# A nanobody against a bacterial nucleotidyl transferase domain

The site poses a problem of mixed chemistry. Aromatic and aliphatic side chains lie close to acids, bases and backbone groups, spread over helices, strands and loops. A binder must cover the greasy parts without stripping water from polar groups that it cannot pair.

The target is a bacterial polymerase nucleotidyl transferase domain-containing protein, and the binder is a 124-residue nanobody. All structures and effects described here come from computation, not experiment.

Target sequence: MRRTDILNVLRQHLPMLRERFGVRELAVFGSTARDEASDRSDIDVLVTFETGAHVGFFKLAELKDFLEGALGMPVDLLTPASLHPRIRDRVLKEAVRAG

Starting nanobody: QVQLVESGGGSVQAGGSLRLSCAASGSIDSIYTMAWFRQAPGKGREGVAVIGSSTSINDAVKGRFTISQDNAKNTLYLQMNSLKPEDTAMYYCAAAKYRLIGGLGYSPELYDYWGQGTQVTVSS

Backbone model:
């Protein structure tokens, strides 16, 4: 999938993701954000949740499964808190928002 | 502070099966990778299976062991089938504060929380 196709799928689902999962923003990063992904690449997705939400390993699993179903591709789902400090600023800077 | 408690270990004959459980409690929404490690006597800790964004299984147990999770119970599982004497070890559950990618999930020094372990003994 091209970056624009991935972003369009994410945008299409965003209202439901906000209502069901408390998602505030979705973005892509890594090779997907640079439009350099191969067919073998995971889609790197950065998610932020509504203020006060605490979402980690167990709660992310349902959202990950939903996104993989919607995109038809493996998804690496991360939050800003899950990013190692050494790479966090770079990932946040390169991320391309779906909305 | 995260607490991990393993259970399900025991003695079994070769060819048998066991299911290990790891119940997580405390600040569990602050962890992003979970894994099973094992340690045989006189050896270092060896990564067995990792769940992060994707699932990874050590080649030594691929096709025999399956890692899974029950998110409602905050529990990680290791289903161990076709057990062999060389699988005898103390099995540990581990969790990390960050998402560990690729082979990094098998590096025990990158994990922040550890359970007490549960013994698995496989007799011939």
């Amino acid at each position: 999938m091209r970056r624009t196709d991935i972003l369009n799928v994410l945008r299409q689902h965003l209202p439901m993701l906000r209502e069901r999962f408390g998602v505030r923003e979705l973005a892509v990063f890594g090779s997907t954000a640079r439009d350099e992904a191969s067919d073998r690449s995971d889609i790197d997705v950065l998610v932020t949740f509504e203020t006060g939400a605490h979402v980690g390993f167990f709660k992310l699993a349902e959202l990950k499964d939903f996104l993989e179903g919607a995109l038809g591709m493996p998804v690496d789902l991360l939050t800003p808190a899950s990013l190692h400090p050494r790479i966090r600023d770079r990932v946040l800077k390169e991320a391309v928002r779906a909305g | 502070q995260v607490q991990l408690v393993e259970s399900g270990g025991g003695s079994v004959q070769a060819g048998g099966s066991l299911r290990l459980s790891c119940a997580a409690s405390g600040s569990i929404d602050s962890i992003y990778t979970m894994a099973w490690f094992r340690q045989a006597p006189g050896k270092g800790r060896e990564g067995v299976a990792v769940i992060g964004s994707s699932t990874s299984i050590n080649d030594a147990v691929k096709g025999r062991f399956t890692i899974s999770q029950d998110n409602a119970k905050n529990t990680l599982y290791l289903q161990m089938n076709s057990l062999k004497p060389e699988d005898t070890a103390m099995y540990y559950c581990a969790a990390a504060k960050y998402r560990l990618i690729g082979g990094l999930g098998y590096s025990p020094e990158l994990y922040d929380y550890w359970g007490q372990g549960t013994q698995v003994t496989v007799s011939s």

Numbering is sequential along each chain and follows no antibody scheme. Residues belong to the binder unless marked as the target's. Each mutant is built on the current lead, initially the starting nanobody, and compared with it.

## D29S and S53N

D29S with S53N presumably makes the binder inferior to the current lead. In the lead, D29 of CDR1 forms a salt bridge with target K59, while S53 of CDR2 hydrogen-bonds to target K64 and D76. The mutant has no reliable pose, so the lost charge and the bulkier asparagine are both possible causes.

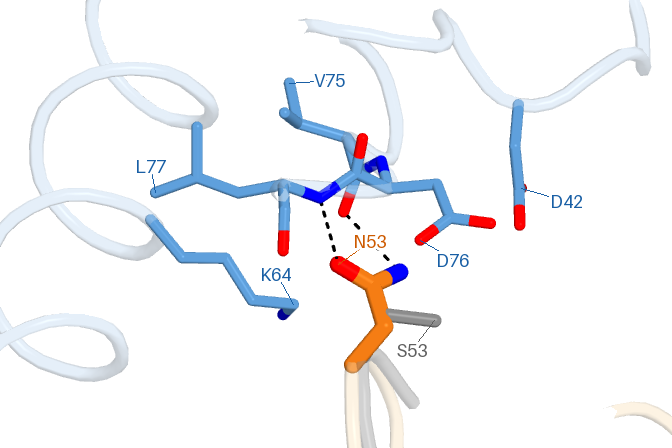
S53N near target K64 and D76, with the old side chain gray, the new one orange and target residues blue. The close-ups each come from a single predicted structure, whose polar contacts are dashed; the description keeps to bonds found in a majority of the models.

## K97S, Y98P and R99S

Modeling suggests that K97S, Y98P and R99S together cost much affinity. In the lead's CDR3, K97 only grazes the target, but Y98 lies against target L83, H84 and P85, and R99 pairs with target D76 and rests on target L78. No dependable pose emerges, perhaps because proline and serine leave much of this surface uncovered.

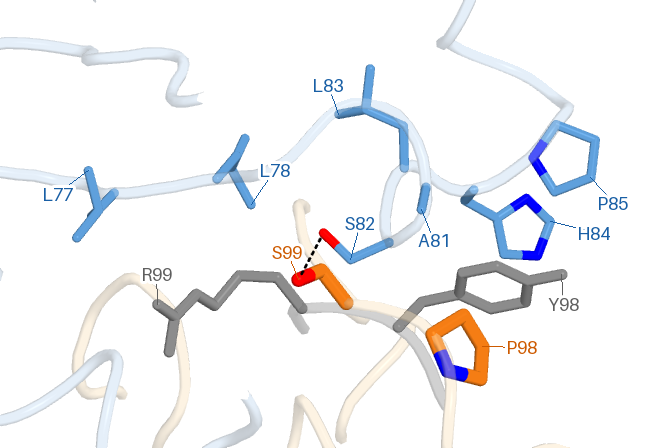
Y98P and R99S beside target L78 and S82 to P85.

## I28L and D29E

I28L with D29E places the mutant below the current lead in predicted binding. In CDR1, leucine keeps isoleucine's contact with target F58, but glutamate loses the salt bridge to target K59, and Y32 loses its hydrogen bond to the target V55 backbone. Keeping a charge may not suffice when its reach changes.

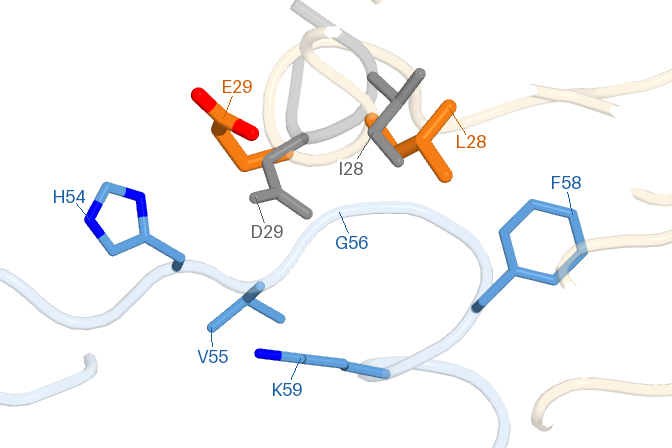
I28L and D29E near target H54, F58 and K59.

## I28Y and Y32T

With I28Y and Y32T in place, the binder plausibly binds far worse. I28 had touched target F58, and Y32 had spanned target G56, L60, A81 and S82. The new pose is uncertain. Threonine may be too small to replace the ring, or tyrosine may crowd position 28.

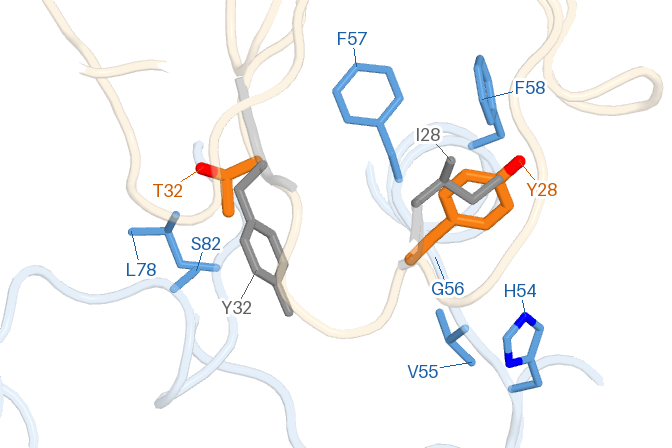
I28Y and Y32T near target V55, G56, F58 and S82.

## Y32F and Y106G

Y32F and Y106G shift predicted binding favorably. Phenylalanine gives up the hydrogen bond to target V55 but keeps the ring's packing, which suggests that the hydroxyl is dispensable. D29 gains a hydrogen bond to the target G56 backbone, and S53 loses its bond to target K64. Position 106 in CDR3 makes no lasting contact either way, though an indirect effect is possible. This mutant becomes the current lead.

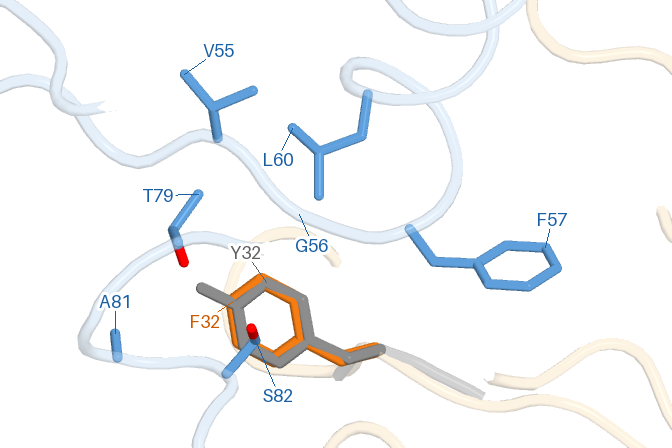
Y32F among target V55, G56, L60, A81 and S82.

## S53A and S54R

S53A with S54R presumably makes the binder superior to the current lead. S53 had only brushed the target, whereas alanine settles against target D42, P74, V75 and D76, with a backbone hydrogen bond to the last. R54 adds a salt bridge to target D42 where serine had no steady contact. Closer packing, charge pairing or both could explain the gain, and both substitutions are carried forward.

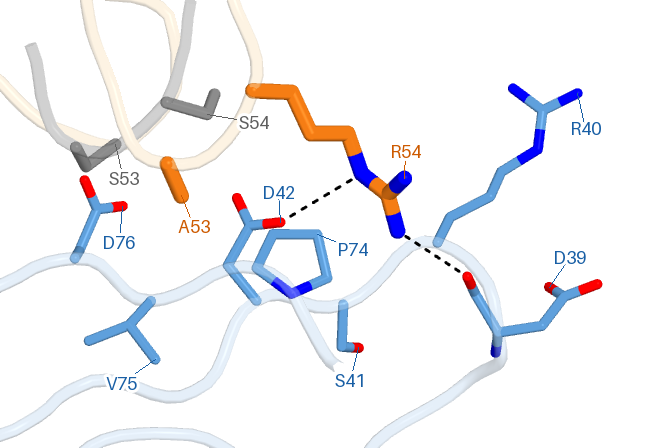
S53A and S54R near target D42 and P74 to D76, with the old binder laid onto the new pose.

## S56T and S107P

Modeling suggests that the binder loses affinity upon S56T and S107P. Neither position, in CDR2 and CDR3 respectively, holds the target before or after. Yet F32 withdraws from target A81, and A53 from target D42 and P74, so the effect may travel through loop shape.

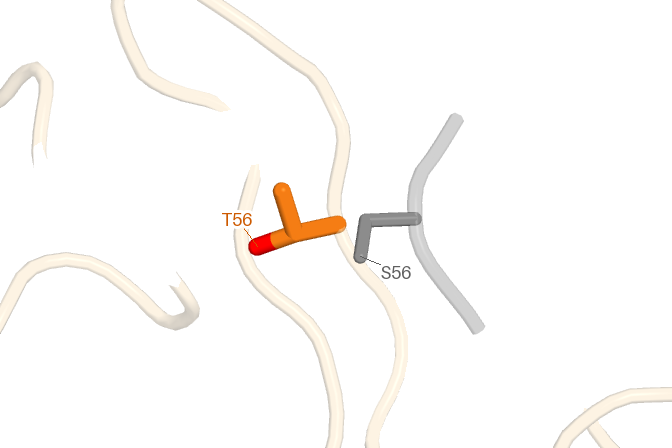
S56T, with no target residue close enough to be drawn.

## R54S, L104P and S107P

R54S, L104P and S107P put the mutant far below the current lead in predicted binding. The salt bridge from position 54 to target D42 disappears, and A53 loses its packing on target D42, P74 and V75. Neither CDR3 proline has a steady target contact, and the contacts cannot apportion the loss.

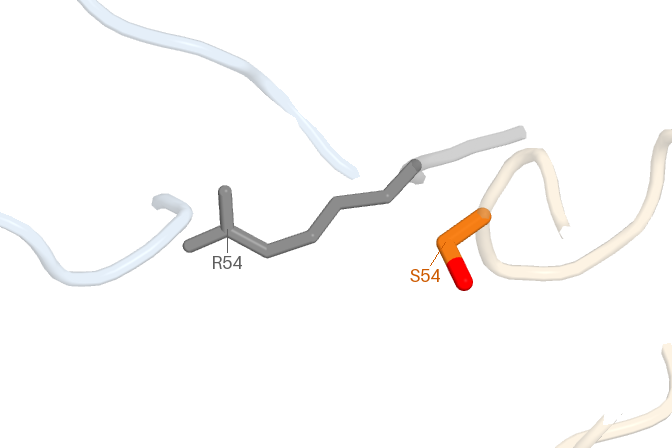
R54S, with the old binder laid onto the new pose and no target residue close enough to be drawn.

## I31K and R99M

Carrying I31K and R99M, the binder plausibly binds far worse. I31 of CDR1 had bonded to target F57 backbone to backbone, which lysine could do in principle. Methionine keeps much of arginine's length but lacks its charge and hydrogen-bond donors. Without a trustworthy pose, the cause stays open.

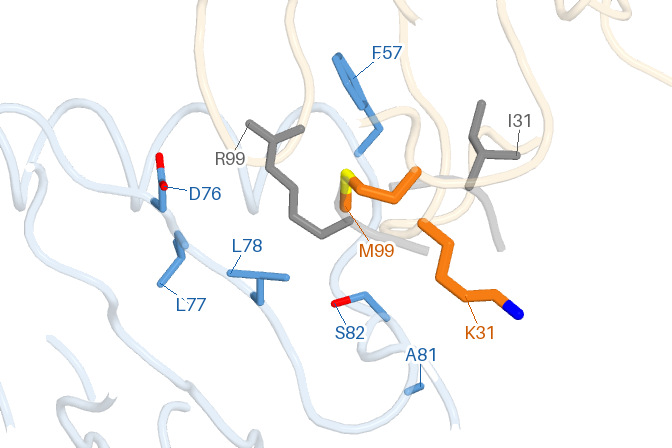
I31K and R99M near target F57, D76, L78 and S82.

## I31S, A53K and R99H

I31S, A53K and R99H shift predicted binding sharply downward, and the model finds no convincing pose. Lysine may not fit where A53 sits close against the target strand, despite the acids nearby. Histidine is shorter than R99 and mostly neutral, making it a poorer partner for target D76.

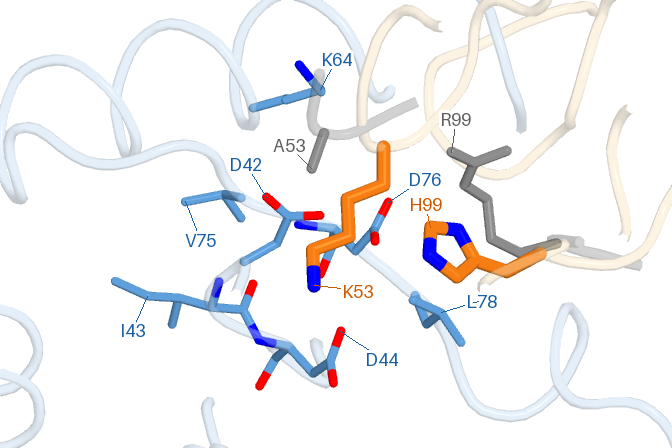
A53K and R99H near target D42, K64, D76 and L78, with the mutant laid onto the earlier design's pose.

## R54S, A96G and L104P

R54S, A96G and L104P presumably make the binder superior to the current lead. The salt bridge to target D42 is lost again, along with part of A53's packing. However, the A53 backbone now bonds to target K64, framework L76 meets target F57, and R99 reaches target L60. Positions 96 and 104 make no steady contact.

The earlier mutant with R54S and L104P differs only in having A96 and P107. Glycine at 96, serine at 107 or both therefore seem to matter, perhaps by letting CDR3 settle differently. This mutant becomes the current lead.

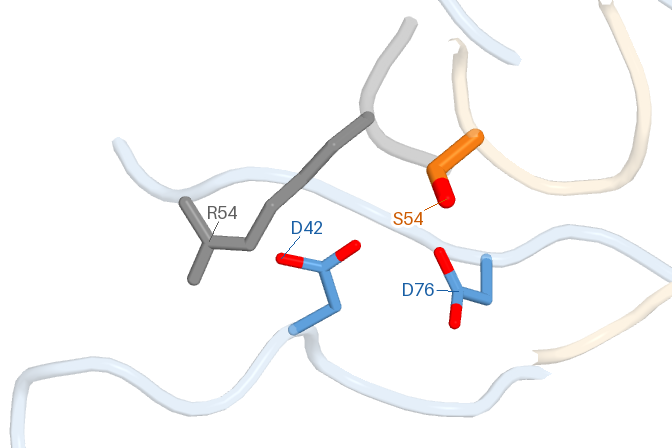
R54S near target D42 and D76, with the old binder laid onto the new pose.

## R99N and I101R

Modeling suggests a large loss of affinity upon R99N and I101R. In the current lead, R99 lies on target L60 and L78 and bonds to the target L77 backbone. Asparagine reaches neither target L60 nor target L77. R101 trades isoleucine's packing on target F29 and L78 for salt bridges with target D44 and D76. These charge pairs apparently do not repay what is lost.

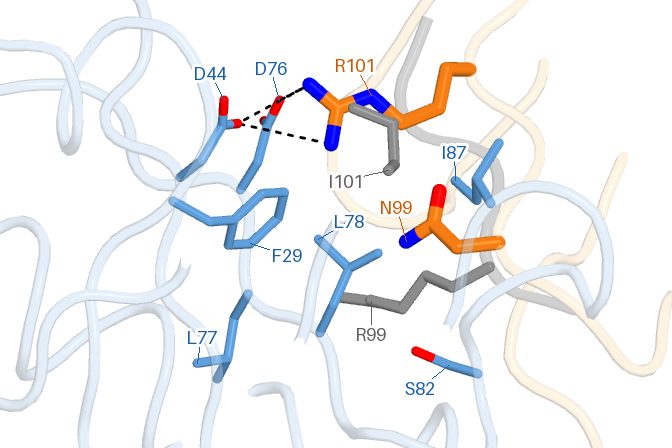
R99N and I101R near target F29, D44, D76, L77 and L78.

## F32L, A53I and R99V

F32L, A53I and R99V rank far below the current lead in predicted binding, with no well-defined pose. Leucine removes the flat ring from target G56 and L60, isoleucine adds bulk beside target D76, and valine lacks the side-chain donors to bond to target L77. Greasiness alone seems a poor substitute for fit.

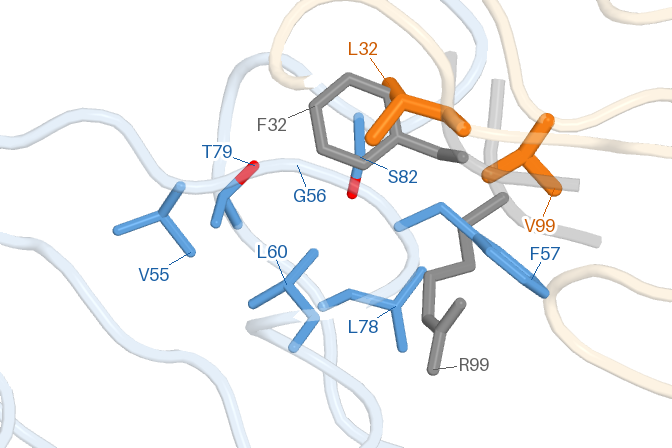
F32L and R99V near target G56, L60, L78 and S82.

## K97L and R99H

With K97L and R99H, the binder plausibly binds far worse. Position 97 remains marginal to the interface. Histidine keeps the backbone bond to target S82 and gains a hydrogen bond to target D76, but loses target L60 and L77, while binder L76 leaves target F57. The ring probably lacks arginine's reach.

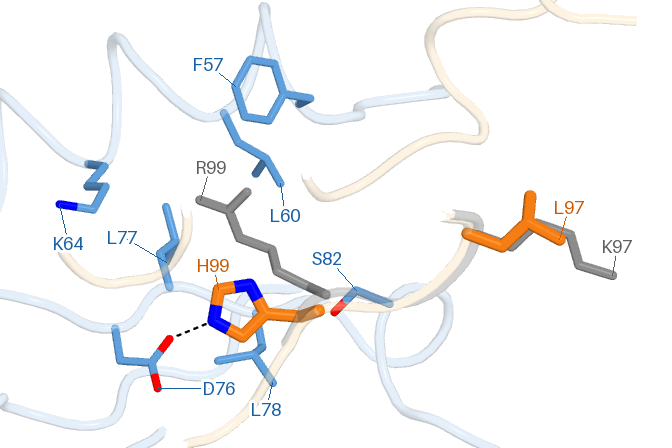
K97L and R99H near target L60, D76, L77 and S82.

## A53S, G96A and R99P

A53S, G96A and R99P shift predicted binding steeply downward, leaving the pose unresolved. The first two restore residues that earlier leads accommodated, which casts suspicion on proline. It removes the side chain that spans target L60 and L78, and it has no backbone NH, which could disrupt pairing with target S82.

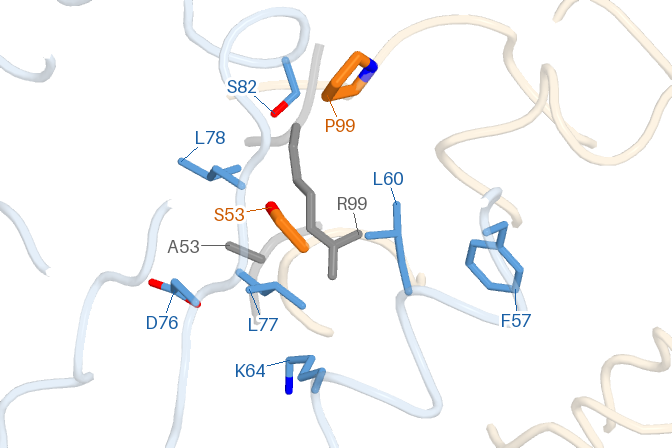
A53S and R99P near target L60, K64, D76, L78 and S82.

## I51F and I101L

I51F with I101L presumably leaves the binder far inferior to the current lead. F51 in CDR2 keeps target F57 and adds target A61, while L101 keeps target F29 and L78 and adds target I87. Elsewhere, D29 loses its packing on target K59, and Y98 on target S82. The contacts do not readily explain so large a drop.

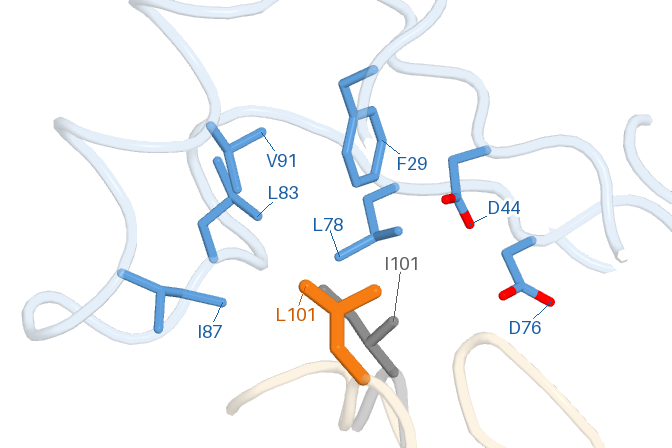
I101L near target F29, L78 and I87.

## F32I and R99D

Modeling suggests that F32I and R99D sharply reduce affinity, and no credible pose is found. Isoleucine replaces the ring on target G56, L60 and S82 with a branched chain. Aspartate cannot span target L60 and L78 as arginine does, and its charge may repel target D76.

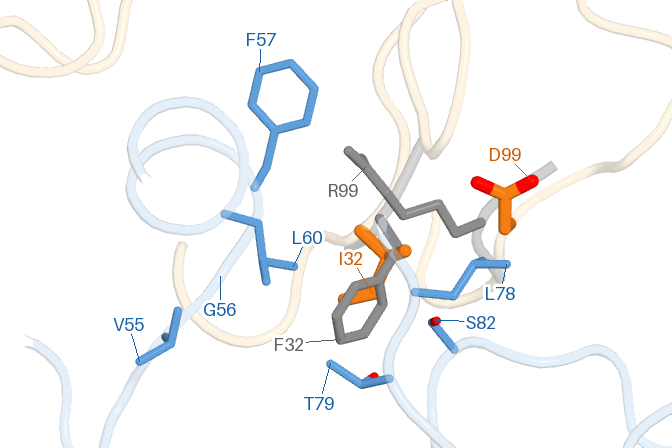
F32I and R99D near target G56, L60, L78 and S82.

## F32Y, R99G and I101R

F32Y, R99G and I101R place the mutant far below the current lead in predicted binding. Tyrosine keeps the ring's packing and recovers the hydrogen bond to target V55. Glycine retains only the backbone bond to target S82, and R101 again exchanges nonpolar packing for salt bridges with target D44 and D76. The CDR3 substitutions are the likelier cause, since the added polar bonds leave target L78 without its former partners.

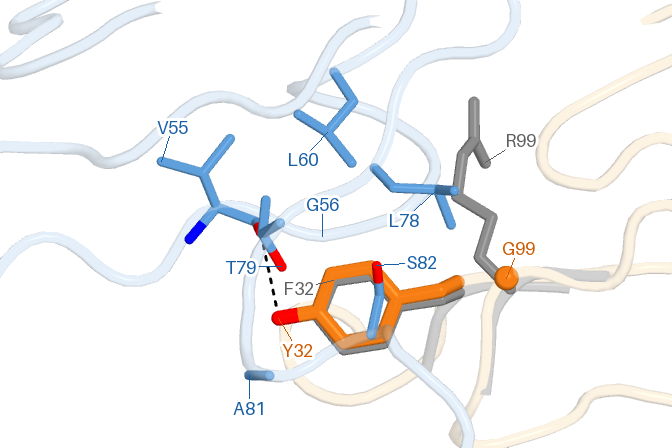
F32Y and R99G near target V55, L60, L78 and S82.

## The resulting design

The best design is the lead established by R54S, A96G and L104P. It differs from the start by Y32F, S53A, A96G, L104P and Y106G, and is predicted to bind far better, with a confidently modeled interface.

Final nanobody: QVQLVESGGGSVQAGGSLRLSCAASGSIDSIFTMAWFRQAPGKGREGVAVIGASTSINDAVKGRFTISQDNAKNTLYLQMNSLKPEDTAMYYCAAGKYRLIGGPGGSPELYDYWGQGTQVTVSS

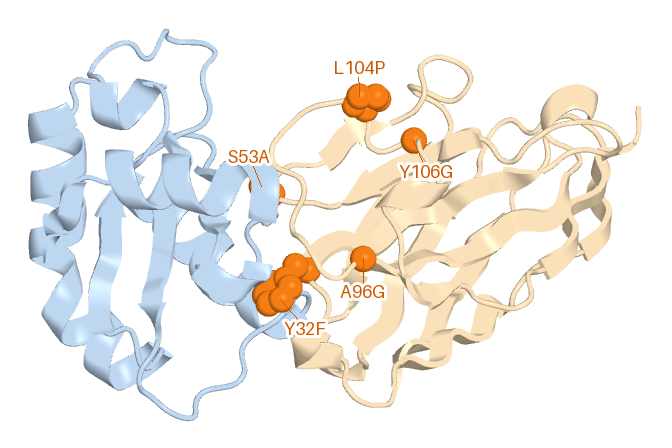
The final complex, with the target pale blue, the binder pale orange and side chains that differ from the start as orange spheres.

## What this target wants

The predictions favor broad cover of target F57 and F58, supplied by M34, I51 and framework residues A24, Q69, N71, N74 and L76. Around this patch, they favor a short acid at 29 for target K59, an aromatic ring at 32 against target G56 and L60, and a small residue at 53 beside target D76. Backbone bonds from I31, A53 and R99 hold target F57, K64 and S82, respectively.

In CDR3, the favored arrangement has Y98 along target S82 to P85, I101 on target F29 and L78, and arginine at 99, whose long chain packs while its polar groups hydrogen-bond. Every mutant that replaces R99 is predicted to bind far worse, although each also carries other substitutions. Glycine at 96 and 106 and proline at 104 accompany predicted gains without steady contact, possibly by shaping the loop.

The predictions argue against replacing R99, removing the ring at 32, enlarging residue 53, putting proline at 107, or trading nonpolar packing at 101 for salt bridges. Because substitutions are always tested in groups, these preferences remain inferences.